Scientist: How does a small helical binder cover a patch of isoleucine, leucine and proline while accommodating the charged and amide side chains around it? That is the problem at this site on restriction endonuclease subunit R from Flavobacteriales.

The target sequence is: MRNCPTFEIVIMKKLNLKKFDLKIKIKDNKRLIFDCIRNSYFHLTKEEWVRQNVIQTLINDYDIPKSKISVEKGFKINSLNKRFDIIVFNSENKINLLVECKSYDVQINQKTIDQILIYNQEIKSEFLFVTNGLKHIFLKFDNNIPIIIDNLPDYYSL

The starting minibinder, 78 residues long, is: MEEFTPAELRRTLRQLREVLRQLEAQRGRGPSPEIDRLIRLARRAIRRHEAGTATPRHVLLDDALVILSTLVLRELAQ

The two are predicted to dock like this:
């Protein structure tokens, strides 16, 4: 008989992303997950699970250097503060990719798409990536018009 | 919000018309409140563009509507 299913199975939702070896530790009955960009452990929430797997995807599948990734960076947009989950800078240190991560149990809807387009009017990133870990939306801007693309380019092409 | 060129406006209108045709074809395959809502929104957006009353904010949200409609249509094709 296999051992009783562990709560690690309950916490580790299978995403529509490649599998990565993420550092998880348990302290005082709390699960923490390591963020290799911020070099710290954070509470392992559903959204944090998505964010950390997306960070690994960016590094390992798209060859984005860690030094060009910023996590939870804040901006002031239309007198409101907006914090994006992940921002990627190109080799000229211009913001070139904005990533918005949702919990895997949240559906991406019209409001989500509306809001990231509104925010990007100020940031003017060439690429947007919106995901809940199961569904992925990639957008590229061509002269202020967002178009759906099937995949992000590698960092060299960003 | 007056940053859109005439070419960008024509492209958005072309995209709205294309998704509307696909949404109408999909509606013919059976009732869907989500498809019906997208059709209504697309028709309203097209009317604004054709009447010349679409503001820059309308155009931004119309691009979002095209994206959402395309995603819904792609999911149904799977």
């Amino acid at each position: 008989m296999r051992n009783c299913p562990t709560f690690e199975i309950v916490i580790m939702k299978k995403l529509n992303l490649k599998k990565f070896d993420l550092k998880i530790k348990i302290k005082d009955n709390k699960r923490l997950i390591f963020d290799c960009i911020r070099n710290s452990y954070f509470h392992l929430t559903k959204e944090e699970w998505v964010r950390q797997n997306v960070i690994q995807t960016l590094i390992n599948d798209y060859d984005i250097p860690k030094s060009k990734i910023s996590v939870e960076k804040g901006f002031k947009i239309n007198s409101l503060n907006k914090r994006f989950d992940i921002i990627v800078f190109n080799s000229e240190n211009k913001i070139n990719l904005l990533v918005e991560c949702k919990s895997y149990d949240v559906q991406i809807n019209q409001k989500t798409i509306d809001q990231i387009l509104i925010y990007n009017q100020e940031i003017k990133s060439e690429f947007l990536f919106v995901t809940n870990g199961l569904k992925h939306i990639f957008l590229k801007f061509d002269n202020n018009i967002p178009i759906i693309i099937d995949n992000l380019p590698d960092y060299y092409s960003l | 919000m007056e940053e859109f060129t005439p070419a960008e406006l024509r492209r958005t209108l072309r995209q709205l018309r294309e998704v509307l045709r696909q949404l109408e074809a999909q509606r013919g395959r059976g009732p869907s409140p989500e498809i019906d809502r997208l059709i209504r929104l697309a028709r309203r957006a097209i009317r604004r563009h054709e009447a010349g009353t679409a503001t820059p904010r309308h155009v931004l949200l119309d691009d979002a509507l095209v994206i959402l409609s395309t995603l819904v249509l792609r999911e149904l094709a799977q």

Colleague: We can compare a series of mutants, each against the best design so far. The structures and the changes in binding are all computed predictions, with no measurement to confirm them.

Scientist: What does L60V do? In the binder's third helix, Leu60 rests against the target's Leu117, Ile118 and Gln121.

Colleague: It is predicted to be harmless, with no gain either, so the starting design stays. Val60 keeps the target's Leu117 and Ile118 but loses Gln121, suggesting that a smaller hydrophobic side chain suffices.

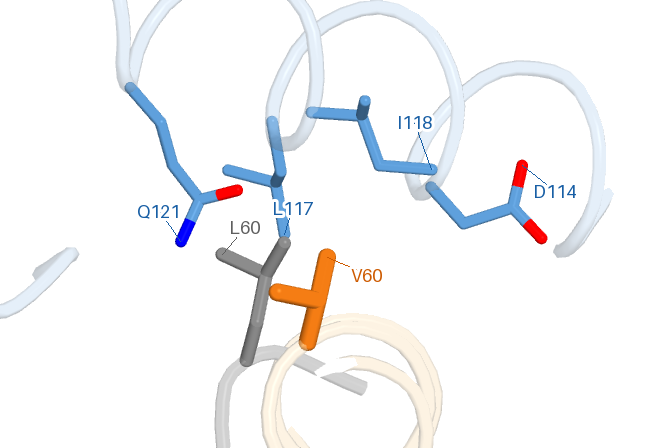
L60V beside target Asp114, Leu117, Ile118 and Gln121, with the old side chain gray, the new one orange and target residues blue. Only one of the repeated predictions is pictured each time, with dashes for its possible hydrogen bonds; only those that persist from model to model count as bonds in the text.

Scientist: One turn along, the binder's Asp63 lies against target Pro146. What about D63Q?

Colleague: Predicted affinity rises sharply, and this becomes the best design so far. Gln63 touches the same proline, so the contacts alone don't explain it. Plausibly, a neutral side chain is easier to bury there than a charged one, and glutamine also suits a helix better.

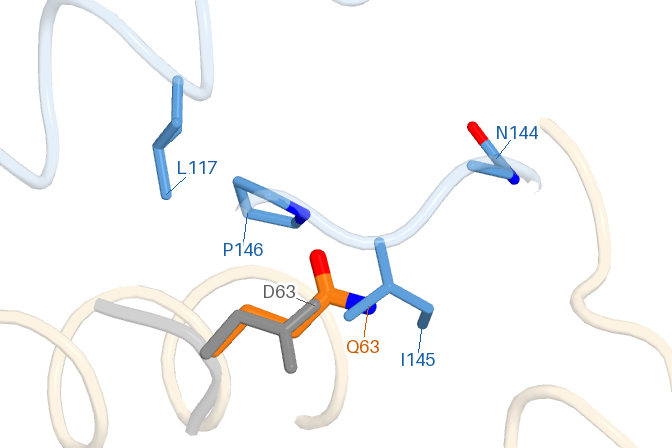
D63Q with target Leu117, Asn144, Ile145 and Pro146.

Scientist: Arg37, in the binder's second helix, hydrogen-bonds to target Gln110. How does R37S fare?

Colleague: It ranks about level and is not kept. Ser37 makes no lasting contact with the target, so that hydrogen bond seems to contribute little.

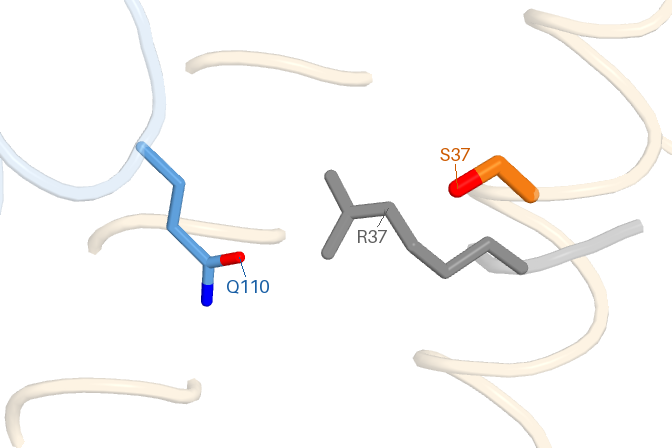
R37S with target Gln110.

Scientist: And Q63V, replacing the glutamine that meets target Pro146?

Colleague: Computed binding goes down a long way, so Gln63 stays. Yet Val63 touches the target's Ile145 as well as Pro146, and binder Phe4 also reaches Ile145. Valine branches at its beta carbon, next to the backbone, which helices tolerate poorly. That cost may outweigh the added contact.

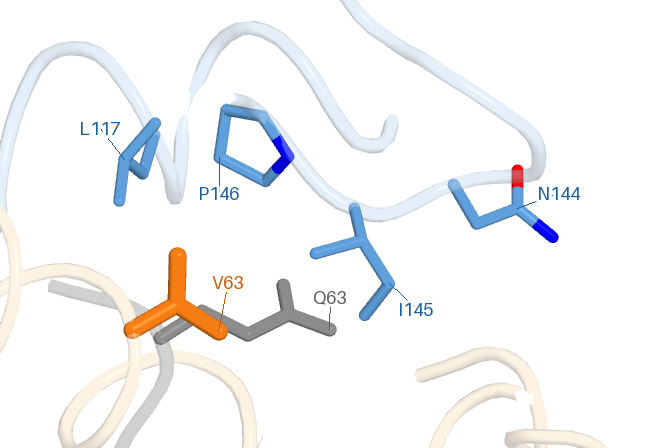
Q63V with target Leu117, Asn144, Ile145 and Pro146.

Scientist: Take R57M+A64P. The binder's Arg57 only grazes target Ile118, while its Ala64 sits against target Ile113 and Asp114.

Colleague: The pair scores far below the best design so far. Met57 has no stable contact, Pro64 adds target Leu117 to alanine's partners, and binder Leu60 loses that leucine. Proline lacks the backbone amide hydrogen a helix needs, making it the likelier cause, though neither substitution appears alone.

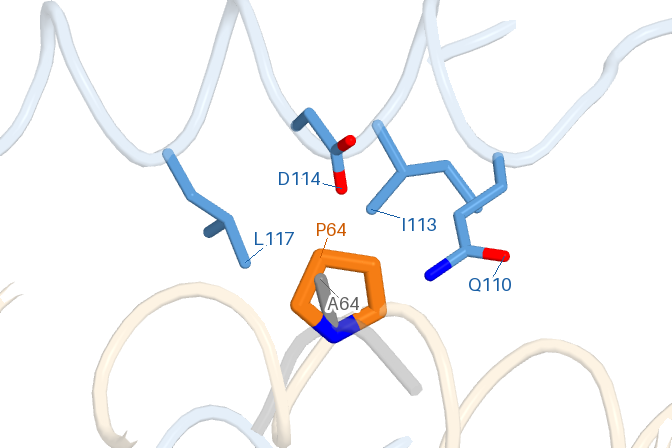
A64P with target Gln110, Ile113, Asp114 and Leu117.

Scientist: What of E8D+R74K? Glu8, in the binder's first helix, hydrogen-bonds to target Asn144 and lies against it and Ile145. Arg74, in the third, forms a salt bridge with target Asp150.

Colleague: This mutant ranks worse. Asp8 keeps Asn144 but loses Ile145, and Lys74 merely brushes the target's Ile148 and Asp150. New contacts from binder Phe4 and Gln63 to Asn144 evidently don't compensate. Both charges are preserved, so reach and shape probably matter, but the loss cannot be assigned to either position.

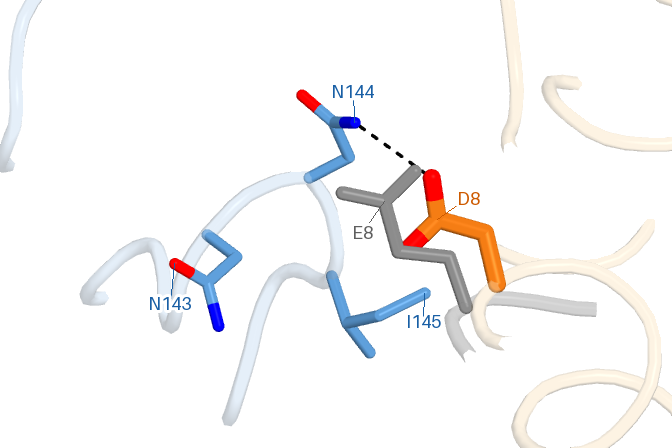
E8D with target Asn143, Asn144 and Ile145.

Scientist: Leu41, in the binder's second helix, hardly reaches target Gln110. What happens with L41T?

Colleague: Predicted affinity is essentially unchanged, and leucine stays. Thr41 has no persistent target contact, as fits a position on the fringe of the interface.

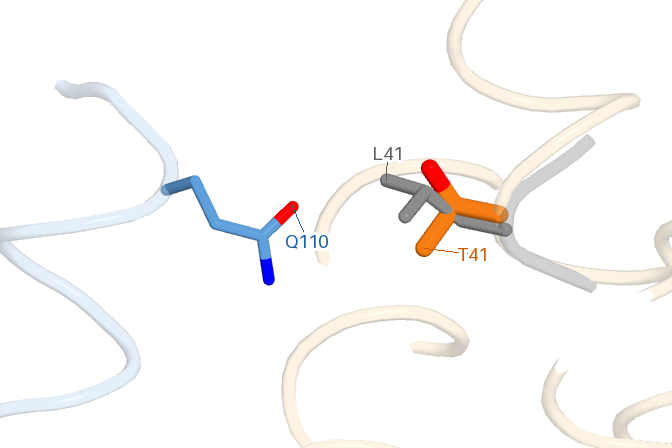
L41T with target Gln110.

Scientist: The binder's Arg11 lies against target Asp142 and Ile145, making both a salt bridge and a backbone hydrogen bond with the aspartate. What does R11M do?

Colleague: It is predicted to be harmful and is dropped. Met11 retains Ile145 but loses every link to Asp142. That may be the cost in this design, although a nonpolar side chain could also simply be ill suited to this polar edge.

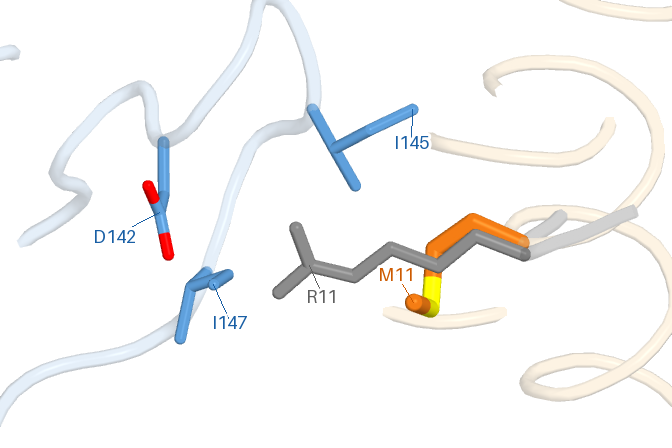
R11M with target Asp142, Ile145 and Ile147.

Scientist: Consider L60V+L71F. Binder Leu60 touches target Leu117, Ile118 and Gln121, and Leu71, further along the same helix, touches target Ile137 and Ile148.

Colleague: Computed binding goes up, and both substitutions join Gln63 in the best design so far. Val60 keeps the same partners, while Phe71 holds Ile137 and trades Ile148 for target Lys135. The binder's Leu61, Ile67 and Glu75 gain contact with the target's Ile118, Ile147 and Lys135, respectively. The aromatic ring may fit well against isoleucine and lysine's hydrocarbon stem. L60V alone changes little in the starting design, which hints at Phe71, but no mutant isolates it.

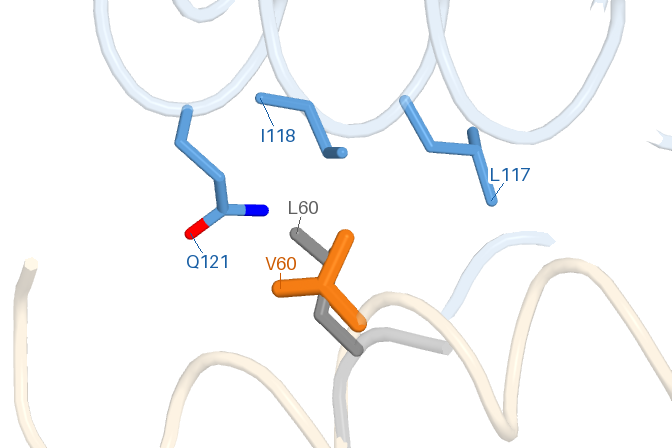
L60V with target Leu117, Ile118 and Gln121.

Scientist: Glu2, in the binder's opening loop, forms a salt bridge with target Lys124. How about reversing its charge with E2R?

Colleague: It scores about the same and is not adopted. Arg2 only skims the target's Gln121 and Asn144, and binder Glu8 loses its packing against Asn144. A salt bridge from a presumably mobile chain end may be worth little.

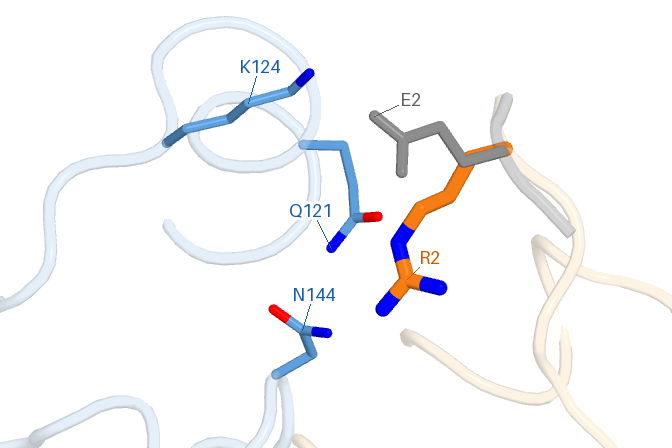
E2R with target Gln121, Lys124 and Asn144.

Scientist: And Q63I+A64L? Binder Gln63 meets target Pro146, and its neighbor Ala64 now nestles among target Ile113, Asp114 and Leu117.

Colleague: Predicted affinity falls steeply. The binder cannot be placed reliably on the target, so there are no new contacts to interpret. Isoleucine is beta-branched, and leucine may overfill alanine's space. Either or both could be responsible.

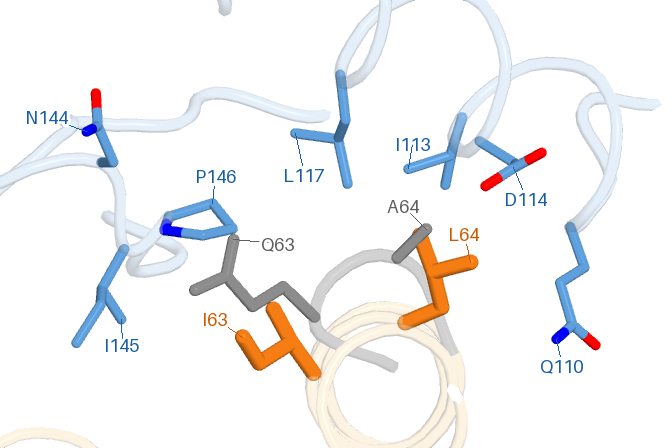
Q63I+A64L with target Gln110, Ile113, Asp114, Leu117, Asn144, Ile145 and Pro146.

Scientist: What does R11E do, given that binder Arg11 still pairs with target Asp142 and touches Ile145?

Colleague: It is predicted to be harmless, though Arg11 stays. Glu11 keeps only Ile145, just as methionine does, so the contacts don't explain their different outcomes. The salt bridge is apparently dispensable here. Perhaps a long polar side chain is enough, or perhaps the design carrying Val60 and Phe71 is more forgiving.

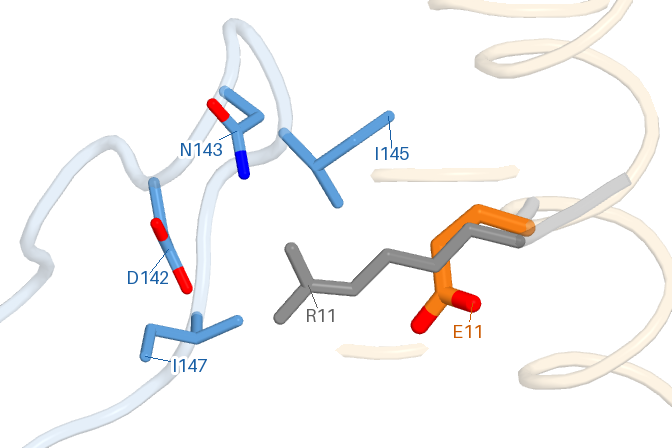
R11E with target Asp142, Asn143, Ile145 and Ile147.

Scientist: Next door, binder Thr12 has only glancing contact with target Ile145. What about T12V?

Colleague: Computed binding holds steady, and threonine remains. Val12 is just as marginal a contact, which may be why its polarity matters little. Binder Gln63 gains a hydrogen bond to the backbone of target Asn144, without evident benefit.

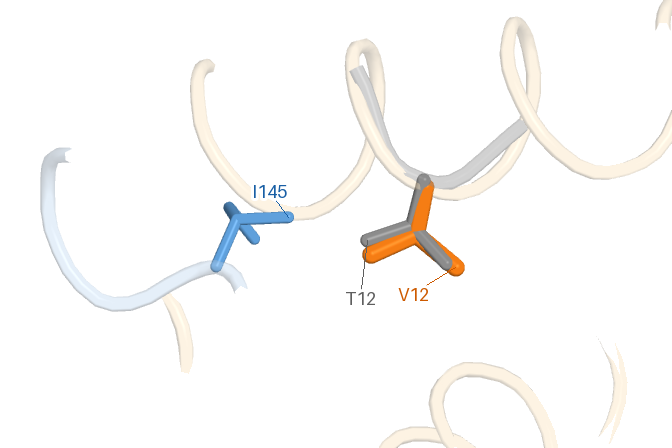
T12V with target Ile145.

Scientist: How does R57Y+Q63M compare? Binder Arg57 brushes target Ile118, and binder Gln63 lies against target Pro146.

Colleague: It ranks alongside the best design so far without replacing it. Tyr57 settles against Ile118 as binder Leu61 loses that contact, and Met63 keeps Pro146. Methionine is long, neutral and unbranched near the backbone, like glutamine, so it may serve equally well, although the two substitutions could be offsetting each other.

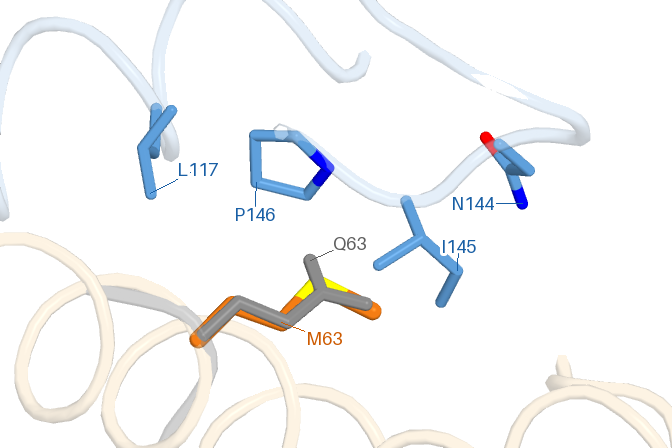
Q63M with target Leu117, Asn144, Ile145 and Pro146.

Scientist: The binder's Leu61 leans on target Asp114 and Ile118. What follows from L61R?

Colleague: Predicted affinity hardly moves, so leucine stays. Arg61 gives up those contacts and hydrogen-bonds through its backbone to target Gln110. Binder Arg57 gains a salt bridge with target Asp114, and binder Leu65 and Leu68 reach target Gln110 and Asn109, respectively. Meanwhile binder Val60 loses target Gln121, and binder Ile67 loses target Ile147. The gains and losses may cancel.

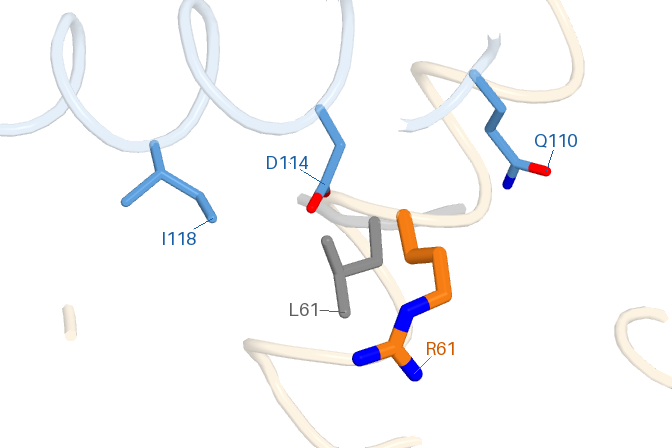
L61R with target Gln110, Asp114 and Ile118.

Scientist: And Q63T, at the binder glutamine facing target Pro146?

Colleague: That mutant ranks far worse. Thr63 touches target Ile145 and Pro146, but binder Glu8 loses its hydrogen bond to target Asn144, and binder Leu61 and Ile67 lose target Ile118 and Ile147. Threonine is polar yet shares valine's branching, which points to shape as their common problem.

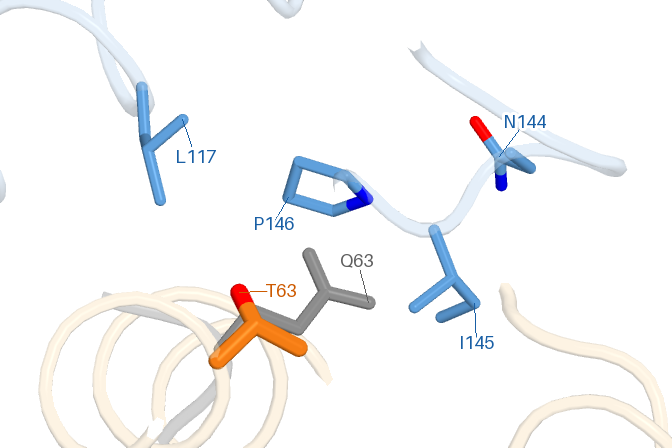
Q63T with target Leu117, Asn144, Ile145 and Pro146.

Scientist: Which design comes out best overall?

Colleague: The one carrying L60V+D63Q+L71F. It scores far above the start, and its interface is predicted with confidence.

Its sequence is: MEEFTPAELRRTLRQLREVLRQLEAQRGRGPSPEIDRLIRLARRAIRRHEAGTATPRHVVLDQALVILSTFVLRELAQ

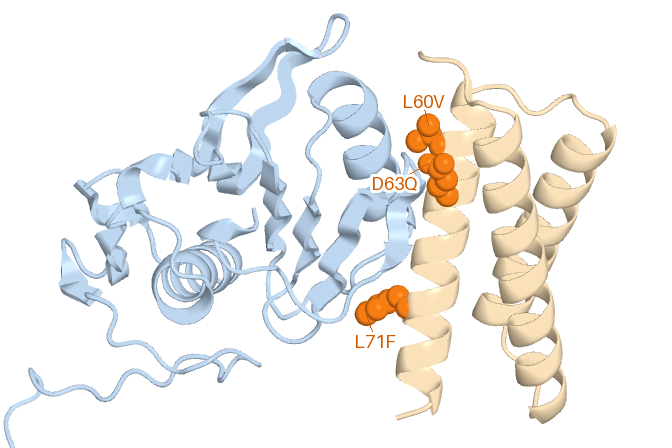
The whole final complex, with the target pale blue, the binder pale orange and the side chains changed by L60V+D63Q+L71F as orange spheres.

Scientist: So what does this target want from a binder?

Colleague: The predictions favor a helix with a largely hydrophobic face. The binder's Val60, Leu61, Ala64 and Leu68 cover the target helix from Gln110 to Gln121, while its Ile67, Thr70 and Phe71 cover the strands around target Ile137, Pro146 and Ile148. Leucine or valine serves at binder position 60, and phenylalanine at 71 is favored together with Val60.

The clearest preference is at binder position 63, for a long, neutral, helix-friendly side chain: glutamine, or possibly methionine. Aspartate, valine and threonine all rank far worse there. Position 64 probably needs to stay small and free of proline, though that evidence comes only from double substitutions.

Around the rim, the favored design pairs binder Glu8, Arg11, Arg74 and Glu75 with target Asn144, Asp142, Asp150 and Lys135, respectively. The predictions argue against shortening binder positions 8 and 74 together, and against methionine at 11, whereas positions 2, 12, 37, 41 and 61 tolerate the substitutions tried. Above all, they favor side chains that suit the main binding helix over ones that merely add contacts.